# A nanobody against an archaeal lipoate–protein ligase

The target was lipoate–protein ligase from a Candidatus Bathyarchaeota archaeon, possibly just one domain of it: MERSADYKASGGKLVRIRLTEEAGHIRSVRITGDFFLIPEESVGKLEKMLEDTPLREQEIRLLVNRFYSATQAQGAGVTPDDFVKALLATREV

The binder began as this nanobody (VHH): QVQLVESGGGLVQAGGSLRLSCGASGTTVSDHRVGWYRQASGKQRELVASIFQDGFTLYADSVKGRFTISRDNAKNTVYLQMNSLKPEDTAVYYCKALNLDGRDAPDYWGQGTQVTVSS

Predicted structure:
Amino acid sequence: MERSADYKASGGKLVRIRLTEEAGHIRSVRITGDFFLIPEESVGKLEKMLEDTPLREQEIRLLVNRFYSATQAQGAGVTPDDFVKALLATREV
Amino acid sequence: QVQLVESGGGLVQAGGSLRLSCGASGTTVSDHRVGWYRQASGKQRELVASIFQDGFTLYADSVKGRFTISRDNAKNTVYLQMNSLKPEDTAVYYCKALNLDGRDAPDYWGQGTQVTVSS
Repeated sequence: MERSADYKASGGKLVRIRLTEEAGHIRSVRITGDFFLIPEESVGKLEKMLEDTPLREQEIRLLVNRFYSATQAQGAGVTPDDFVKALLATREV
Repeated sequence: QVQLVESGGGLVQAGGSLRLSCGASGTTVSDHRVGWYRQASGKQRELVASIFQDGFTLYADSVKGRFTISRDNAKNTVYLQMNSLKPEDTAVYYCKALNLDGRDAPDYWGQGTQVTVSS
């Protein structure tokens, strides 16, 4: 099942999510937008870490927080909570 | 070169238990999200359980309360304890270590171990 959301972060930046879900779990995800992550390859690592994760708030929040601690990523115009909310917004038709 | 080797599969009666092992060489298991996947005949491979670098675990709803994933860093091994086995658990079980070198970097897979649960 394909799901998507365009989420406006609190700093005004766009976070665009396109994901495929199967049986309540993320199968694949692409995260784009006009935010910046440093290092820039960090977005791809977040995408990979989300694979096979239940599309539920508790699990998503734990993973996004784990991503920042594991990669030392720094966001410009986007926060960890913005990614969480963007991912959860894909559940709304 | 990274290598994952599964072991511990076999034939077991329903209600029984098995413990699968995923031994790693060429990498450290605690540096990876490691998952157990299974593929029943004629079906797509599905995630069963996952353990993250920091020890956080996830389970498929079909195995919650019956299966436990764990890691022994000294032995560089990830385990899947499978209790209360059902015929529906019959599959080839694979371990995978997530490769975060890049978006397109292939993940590391073991060769699989057969689990057969008879009624």

The site combined helical target residues, including Lys45, Lys48, Met49, Leu63 and Arg66, with the acidic pair Glu51 and Asp52. The binder's CDR2 loop lay against target Leu63 and Arg66, CDR3 gathered around target Lys48, and CDR1 and the framework added contacts.

All statements about binding here, structures and outcomes alike, come from computation rather than experiment. Numbering runs sequentially along each chain, not by an antibody scheme, and residues are the binder's unless marked as the target's.

## The charged contacts and neighboring loop positions

Arg33→Asn + Asp54→Glu + Asp107→Glu, spanning all three CDRs, was predicted to be severely damaging. Arg33 had hydrogen-bonded to the backbone of target Met49, while Asp54 and Asp107 had formed salt bridges with target Arg66 and Lys48, respectively. Glutamate keeps the charge but changes the reach, and asparagine is shorter than arginine. The mutant could not be placed reliably, leaving the cause unresolved.

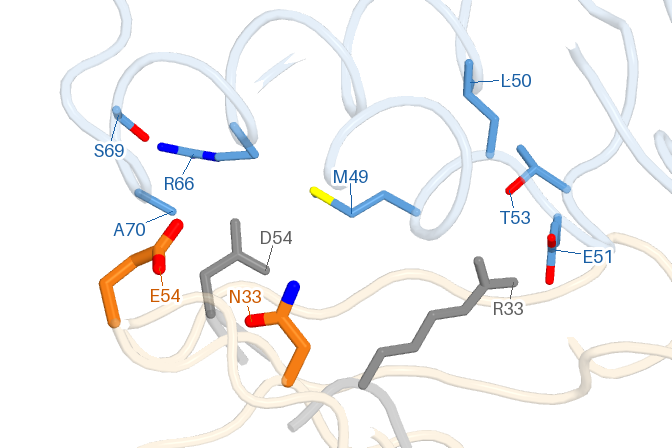
Arg33→Asn and Asp54→Glu near target Met49 and Arg66, with old side chains gray, new ones orange and target residues blue. Throughout, dashed lines are the polar contacts of just the one model drawn; the text goes by what most predictions agree on, which may be fewer bonds.

Gln53→Pro in CDR2 ranked higher and became the current lead. Neither residue made steady target contact, but Phe56, Leu98 and Arg103 gained packing against target Leu63, Glu51 and Glu47, respectively. Proline restricts the backbone and may have steadied a useful loop shape.

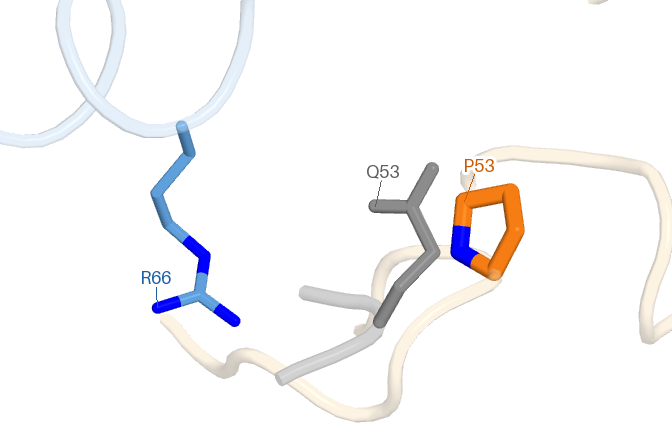
Gln53→Pro, shown with target Arg66.

For Leu100→Pro + Gly102→Ala + Asp107→Lys in CDR3, the predicted effect was strongly negative. No dependable complex emerged. Leu100 had rested against target Lys45, Lys48 and Met49, with Gly102 brushing the same helix. Proline may have distorted the loop, or Lys107 may have repelled target Lys48.

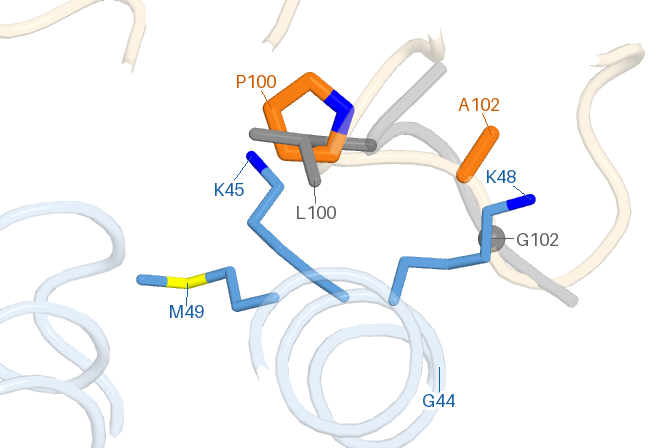
Leu100→Pro and Gly102→Ala, overlaid on the earlier pose beside target Gly44, Lys45, Lys48 and Met49.

Asn99→Asp in CDR3 was predicted to be tolerated, and the lead stood. A glancing contact with target Lys48 became a backbone hydrogen bond, without evident benefit.

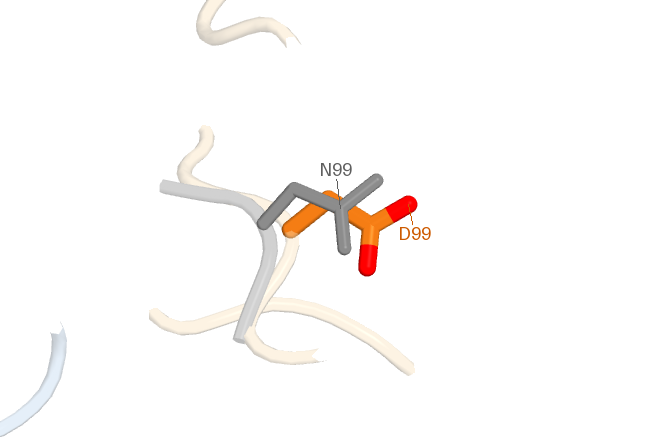
Asn99→Asp, with no target residue close enough to draw.

## Around target Met49 and Leu63

Arg33→Gln + Asp54→Glu + Leu100→Phe ranked far below the lead. Gln33 lost arginine's hydrogen bonds to the target backbone at Met49 and Glu51, and Phe100 lacked leucine's packing against target Met49. Glu54 kept the bridge to target Arg66. New salt bridges elsewhere apparently could not compensate.

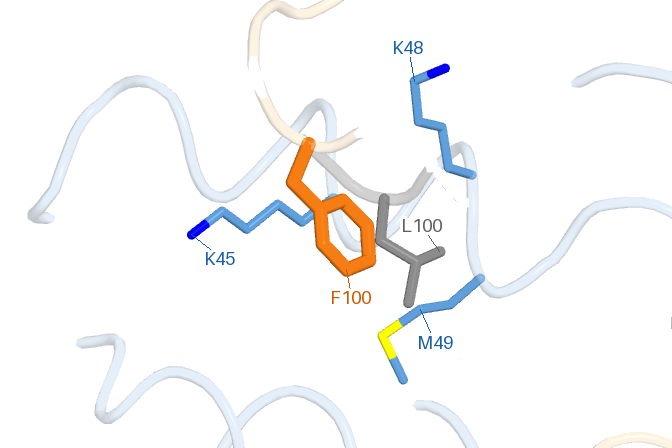
Leu100→Phe beside target Lys45, Lys48 and Met49.

Phe52→Trp + Asp54→Gln + Leu100→Asp was predicted to be highly damaging. In CDR2, Trp52 preserved packing against target Met49 and Leu63, but neutral Gln54 gave up the bridge to target Arg66. Asp100 lost contact with target Lys45 and Lys48, whose hydrocarbon stems may suit leucine better than a short acid.

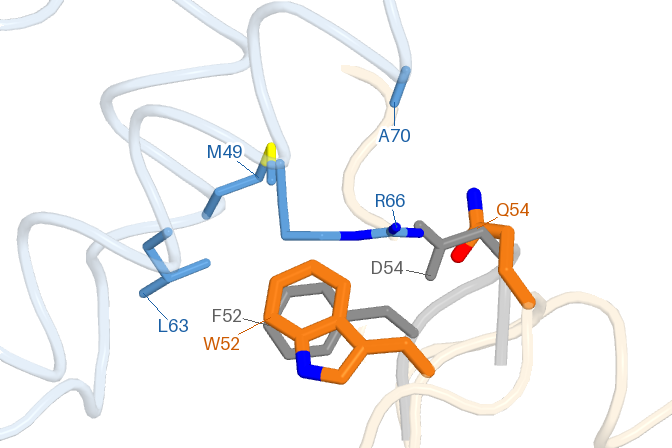
Phe52→Trp and Asp54→Gln near target Met49, Leu63 and Arg66.

Arg33→Met + Gly102→Asp + Ala105→Gln had a large negative predicted effect. Met33 lay against target Met49 but could not donate arginine's hydrogen bonds. In CDR3, Asp102 gained a backbone hydrogen bond to target Lys45, which Gln105 grazed. The binder shifted, and framework Tyr37 lost its hydrogen bond to target Asp52.

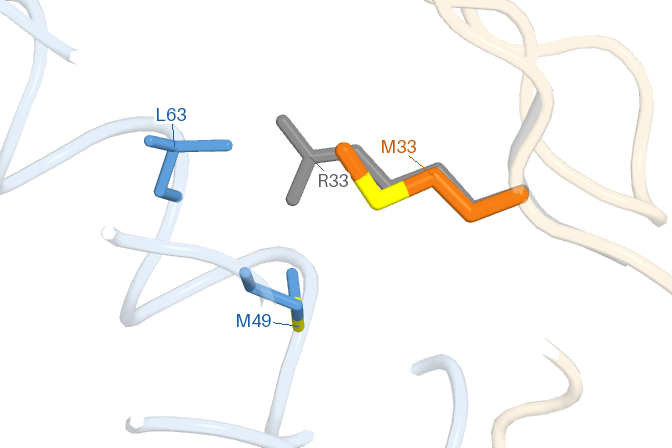
Arg33→Met near target Met49 and Leu63, with the old binder overlaid on the new pose.

## The CDR2 and CDR3 surfaces

With Phe52→Arg + Gly102→Trp + Arg103→Tyr, the design ranked much lower. Its placement was uncertain, so any explanation is tentative. The swaps put charge where Phe52 had met hydrophobic target residues, added bulk at 102, and removed Arg103's salt bridge to target Glu47.

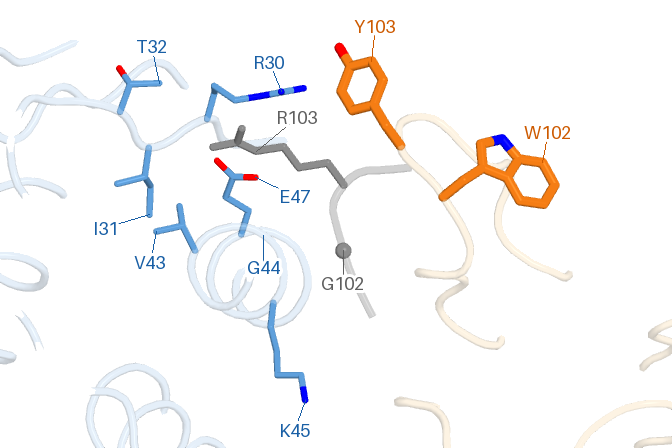
Arg103→Tyr and Gly102→Trp, overlaid on the earlier pose near target Arg30, Gly44 and Glu47.

Asn99→Trp was predicted to be very damaging. Both residues only skimmed target Lys48, yet Phe52, Leu98 and Arg103 each lost some packing. The bulky ring may have disturbed the interface indirectly by reshaping CDR3.

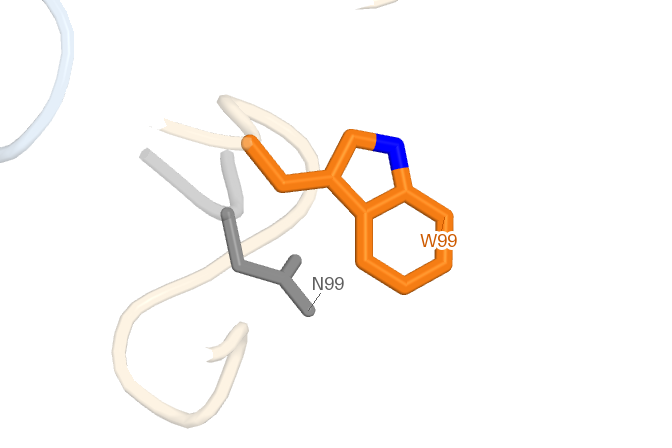
Asn99→Trp, with no target residue within drawing range.

Asp54→Trp + Asn99→Asp + Asp101→Ser was predicted to be advantageous and became the current lead. Trp54 traded the salt bridge for packing across target Met49, Leu63 and Arg66, while Asp99 and Ser101 made only faint contact. Arg33 exchanged its bond to the target backbone at Met49 for one at Asp52. A broad ring covering nonpolar surface plausibly helped, although that swap was never tested alone.

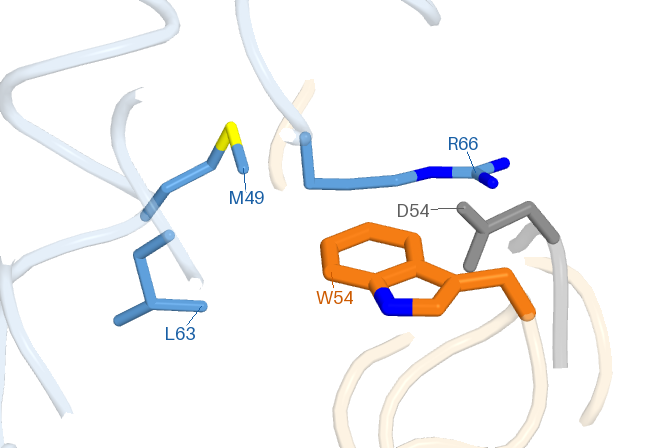
Asp54→Trp beside target Met49, Leu63 and Arg66.

Lys96→Tyr, at the base of CDR3, ranked far lower than this new lead. It removed the salt bridge to target Asp52, and no convincing complex was modelled, suggesting that this charge pair anchored the binder.

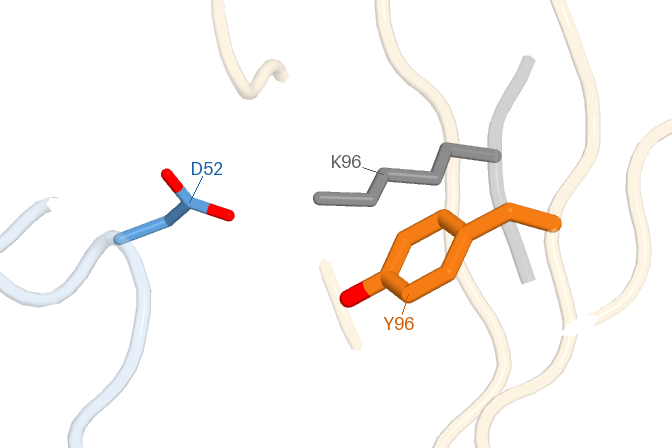
Lys96→Tyr beside target Asp52.

The predicted effect of Val34→Thr + Leu98→Ser + Gly102→Asn was positive, and this mutant became the current lead. Position 34 in CDR1 still made no steady contact, Ser98 loosened the contact with target Lys48, and Asn102 remained peripheral. Elsewhere, framework Leu58 gained packing against target Pro54, while Leu100 and Arg103 gained backbone hydrogen bonds to target Lys45 and Gly44, respectively. The swaps may together have let CDR3 settle more closely.

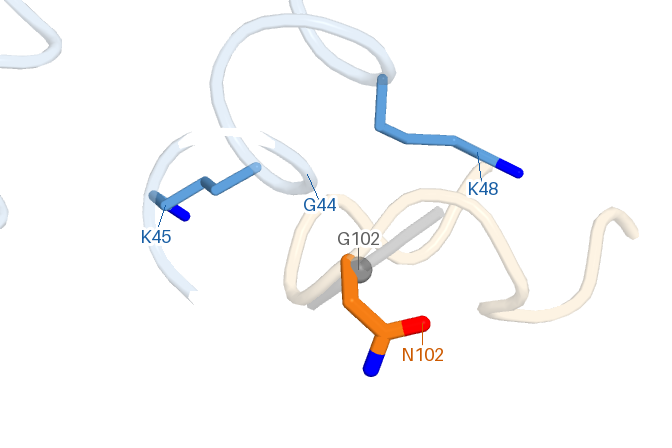
Gly102→Asn near target Gly44, Lys45 and Lys48.

Trp54→Tyr + Asp99→Glu + Asn102→Lys ranked lower. Tyr54 packed against target Arg66 and Ala70 but no longer covered target Met49 and Leu63. Positions 99 and 102 stayed marginal, while Leu100 lost its backbone hydrogen bond. Either the smaller ring or a positive charge near the target's lysines could have contributed.

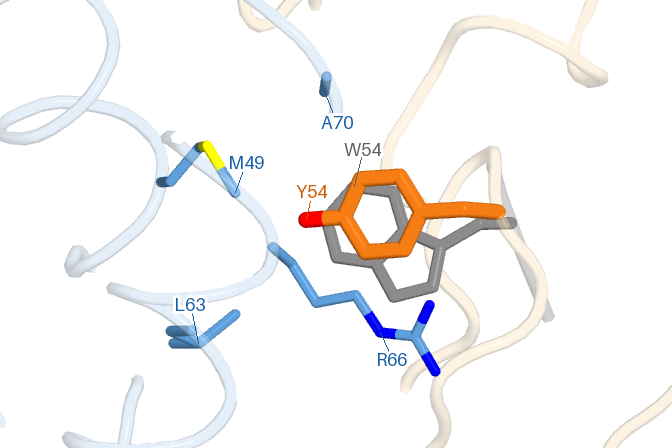
Trp54→Tyr among target Met49, Leu63, Arg66 and Ala70.

## Binder position 52 and the contacts with target Lys48

Phe52→Ile + Ser98→Arg + Pro106→Thr had a sharply negative predicted effect. No trustworthy arrangement was found. Phe52 had leaned on target Leu63, while Ser98 and Pro106 had grazed target Lys48, so losing the ring or adding a like charge near that lysine may have mattered.

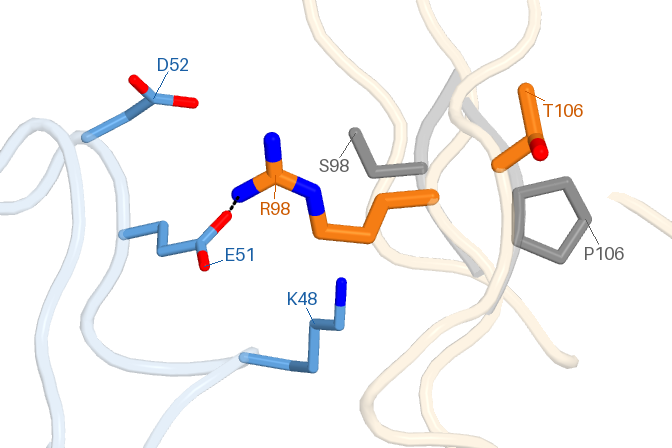
Ser98→Arg and Pro106→Thr near target Lys48, Glu51 and Asp52.

Phe52→Leu + Pro106→Lys + Asp107→Asn ranked far beneath the lead. Leu52 scarcely reached target Leu63, and Phe56 lost its packing there too. Lys106 remained peripheral, and Asn107 replaced the salt bridge to target Lys48 with a hydrogen bond.

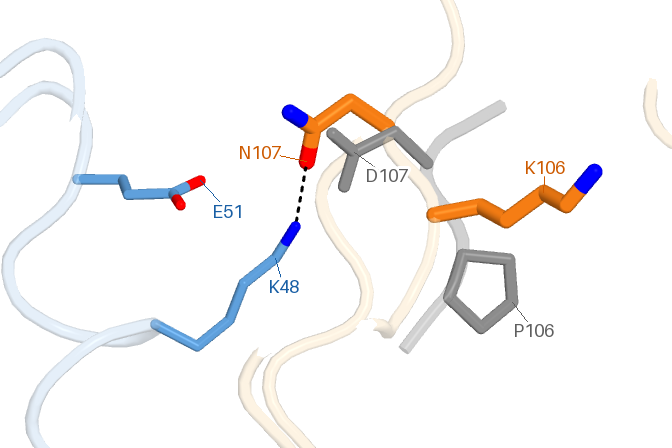
Asp107→Asn and Pro106→Lys near target Lys48 and Glu51.

Phe52→Tyr + Asp99→Glu + Asp107→Asn was predicted to be tolerated, leaving the lead unchanged. Tyr52 kept the packing against target Leu63 and added a hydrogen bond to the backbone of target Met49. Glu99 brushed target Lys48, and Asn107 again hydrogen-bonded to it. This points toward Leu52 or Lys106 as the previous mutant's problem.

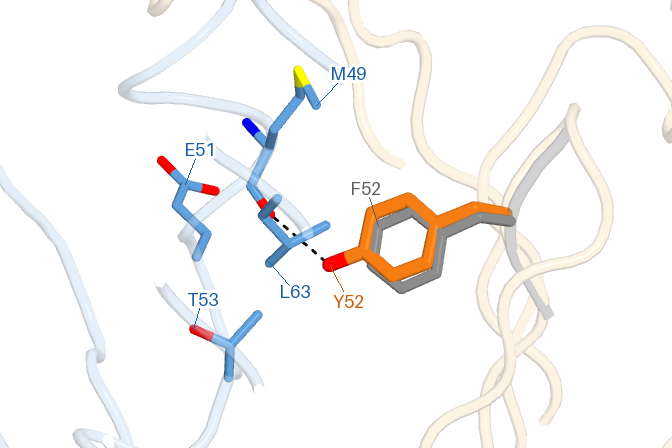
Phe52→Tyr near target Met49, Glu51, Thr53 and Leu63.

Phe52→Tyr alone ranked about level with the lead and was not kept. The same packing and hydrogen bond appeared, suggesting that the ring mattered more than its hydroxyl.

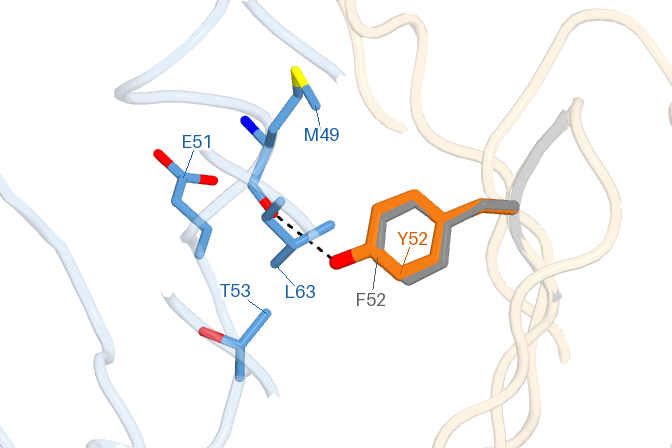
Phe52→Tyr as a single swap, beside target Met49 and Leu63.

## The whole interface

The best design carried Val34→Thr + Gln53→Pro + Asp54→Trp + Leu98→Ser + Asn99→Asp + Asp101→Ser + Gly102→Asn and ranked far above the start, with a confidently predicted interface.

Its sequence was: QVQLVESGGGLVQAGGSLRLSCGASGTTVSDHRTGWYRQASGKQRELVASIFPWGFTLYADSVKGRFTISRDNAKNTVYLQMNSLKPEDTAVYYCKASDLSNRDAPDYWGQGTQVTVSS

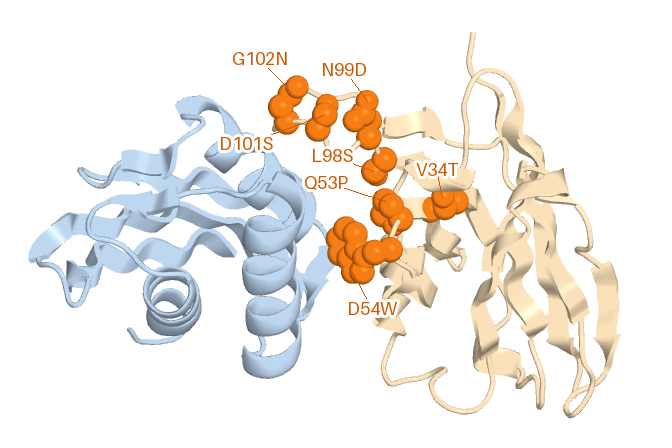
The final complex, with the target pale blue, the binder pale orange and side chains that differ from the start as orange spheres.

The predictions favored aromatic cover around target Met49, Leu62 and Leu63: phenylalanine or tyrosine at binder position 52, tryptophan at 54 and phenylalanine at 56, with Pro53 probably shaping the loop. Around target Asp52, they favored Lys96's positive charge and hydrogen bonds from Arg33 and Tyr37. In CDR3, they favored leucine at 100 against target Lys48 and Met49, arginine at 103 opposite target Glu47, and aspartate or asparagine at 107 facing target Lys48.

The clearest things to avoid were tyrosine at 96 and tryptophan at 99, each predicted to be very damaging alone. Replacing Arg33, Leu100 or Arg103, or removing the ring at 52, was also disfavored, though only ever in combination with other swaps.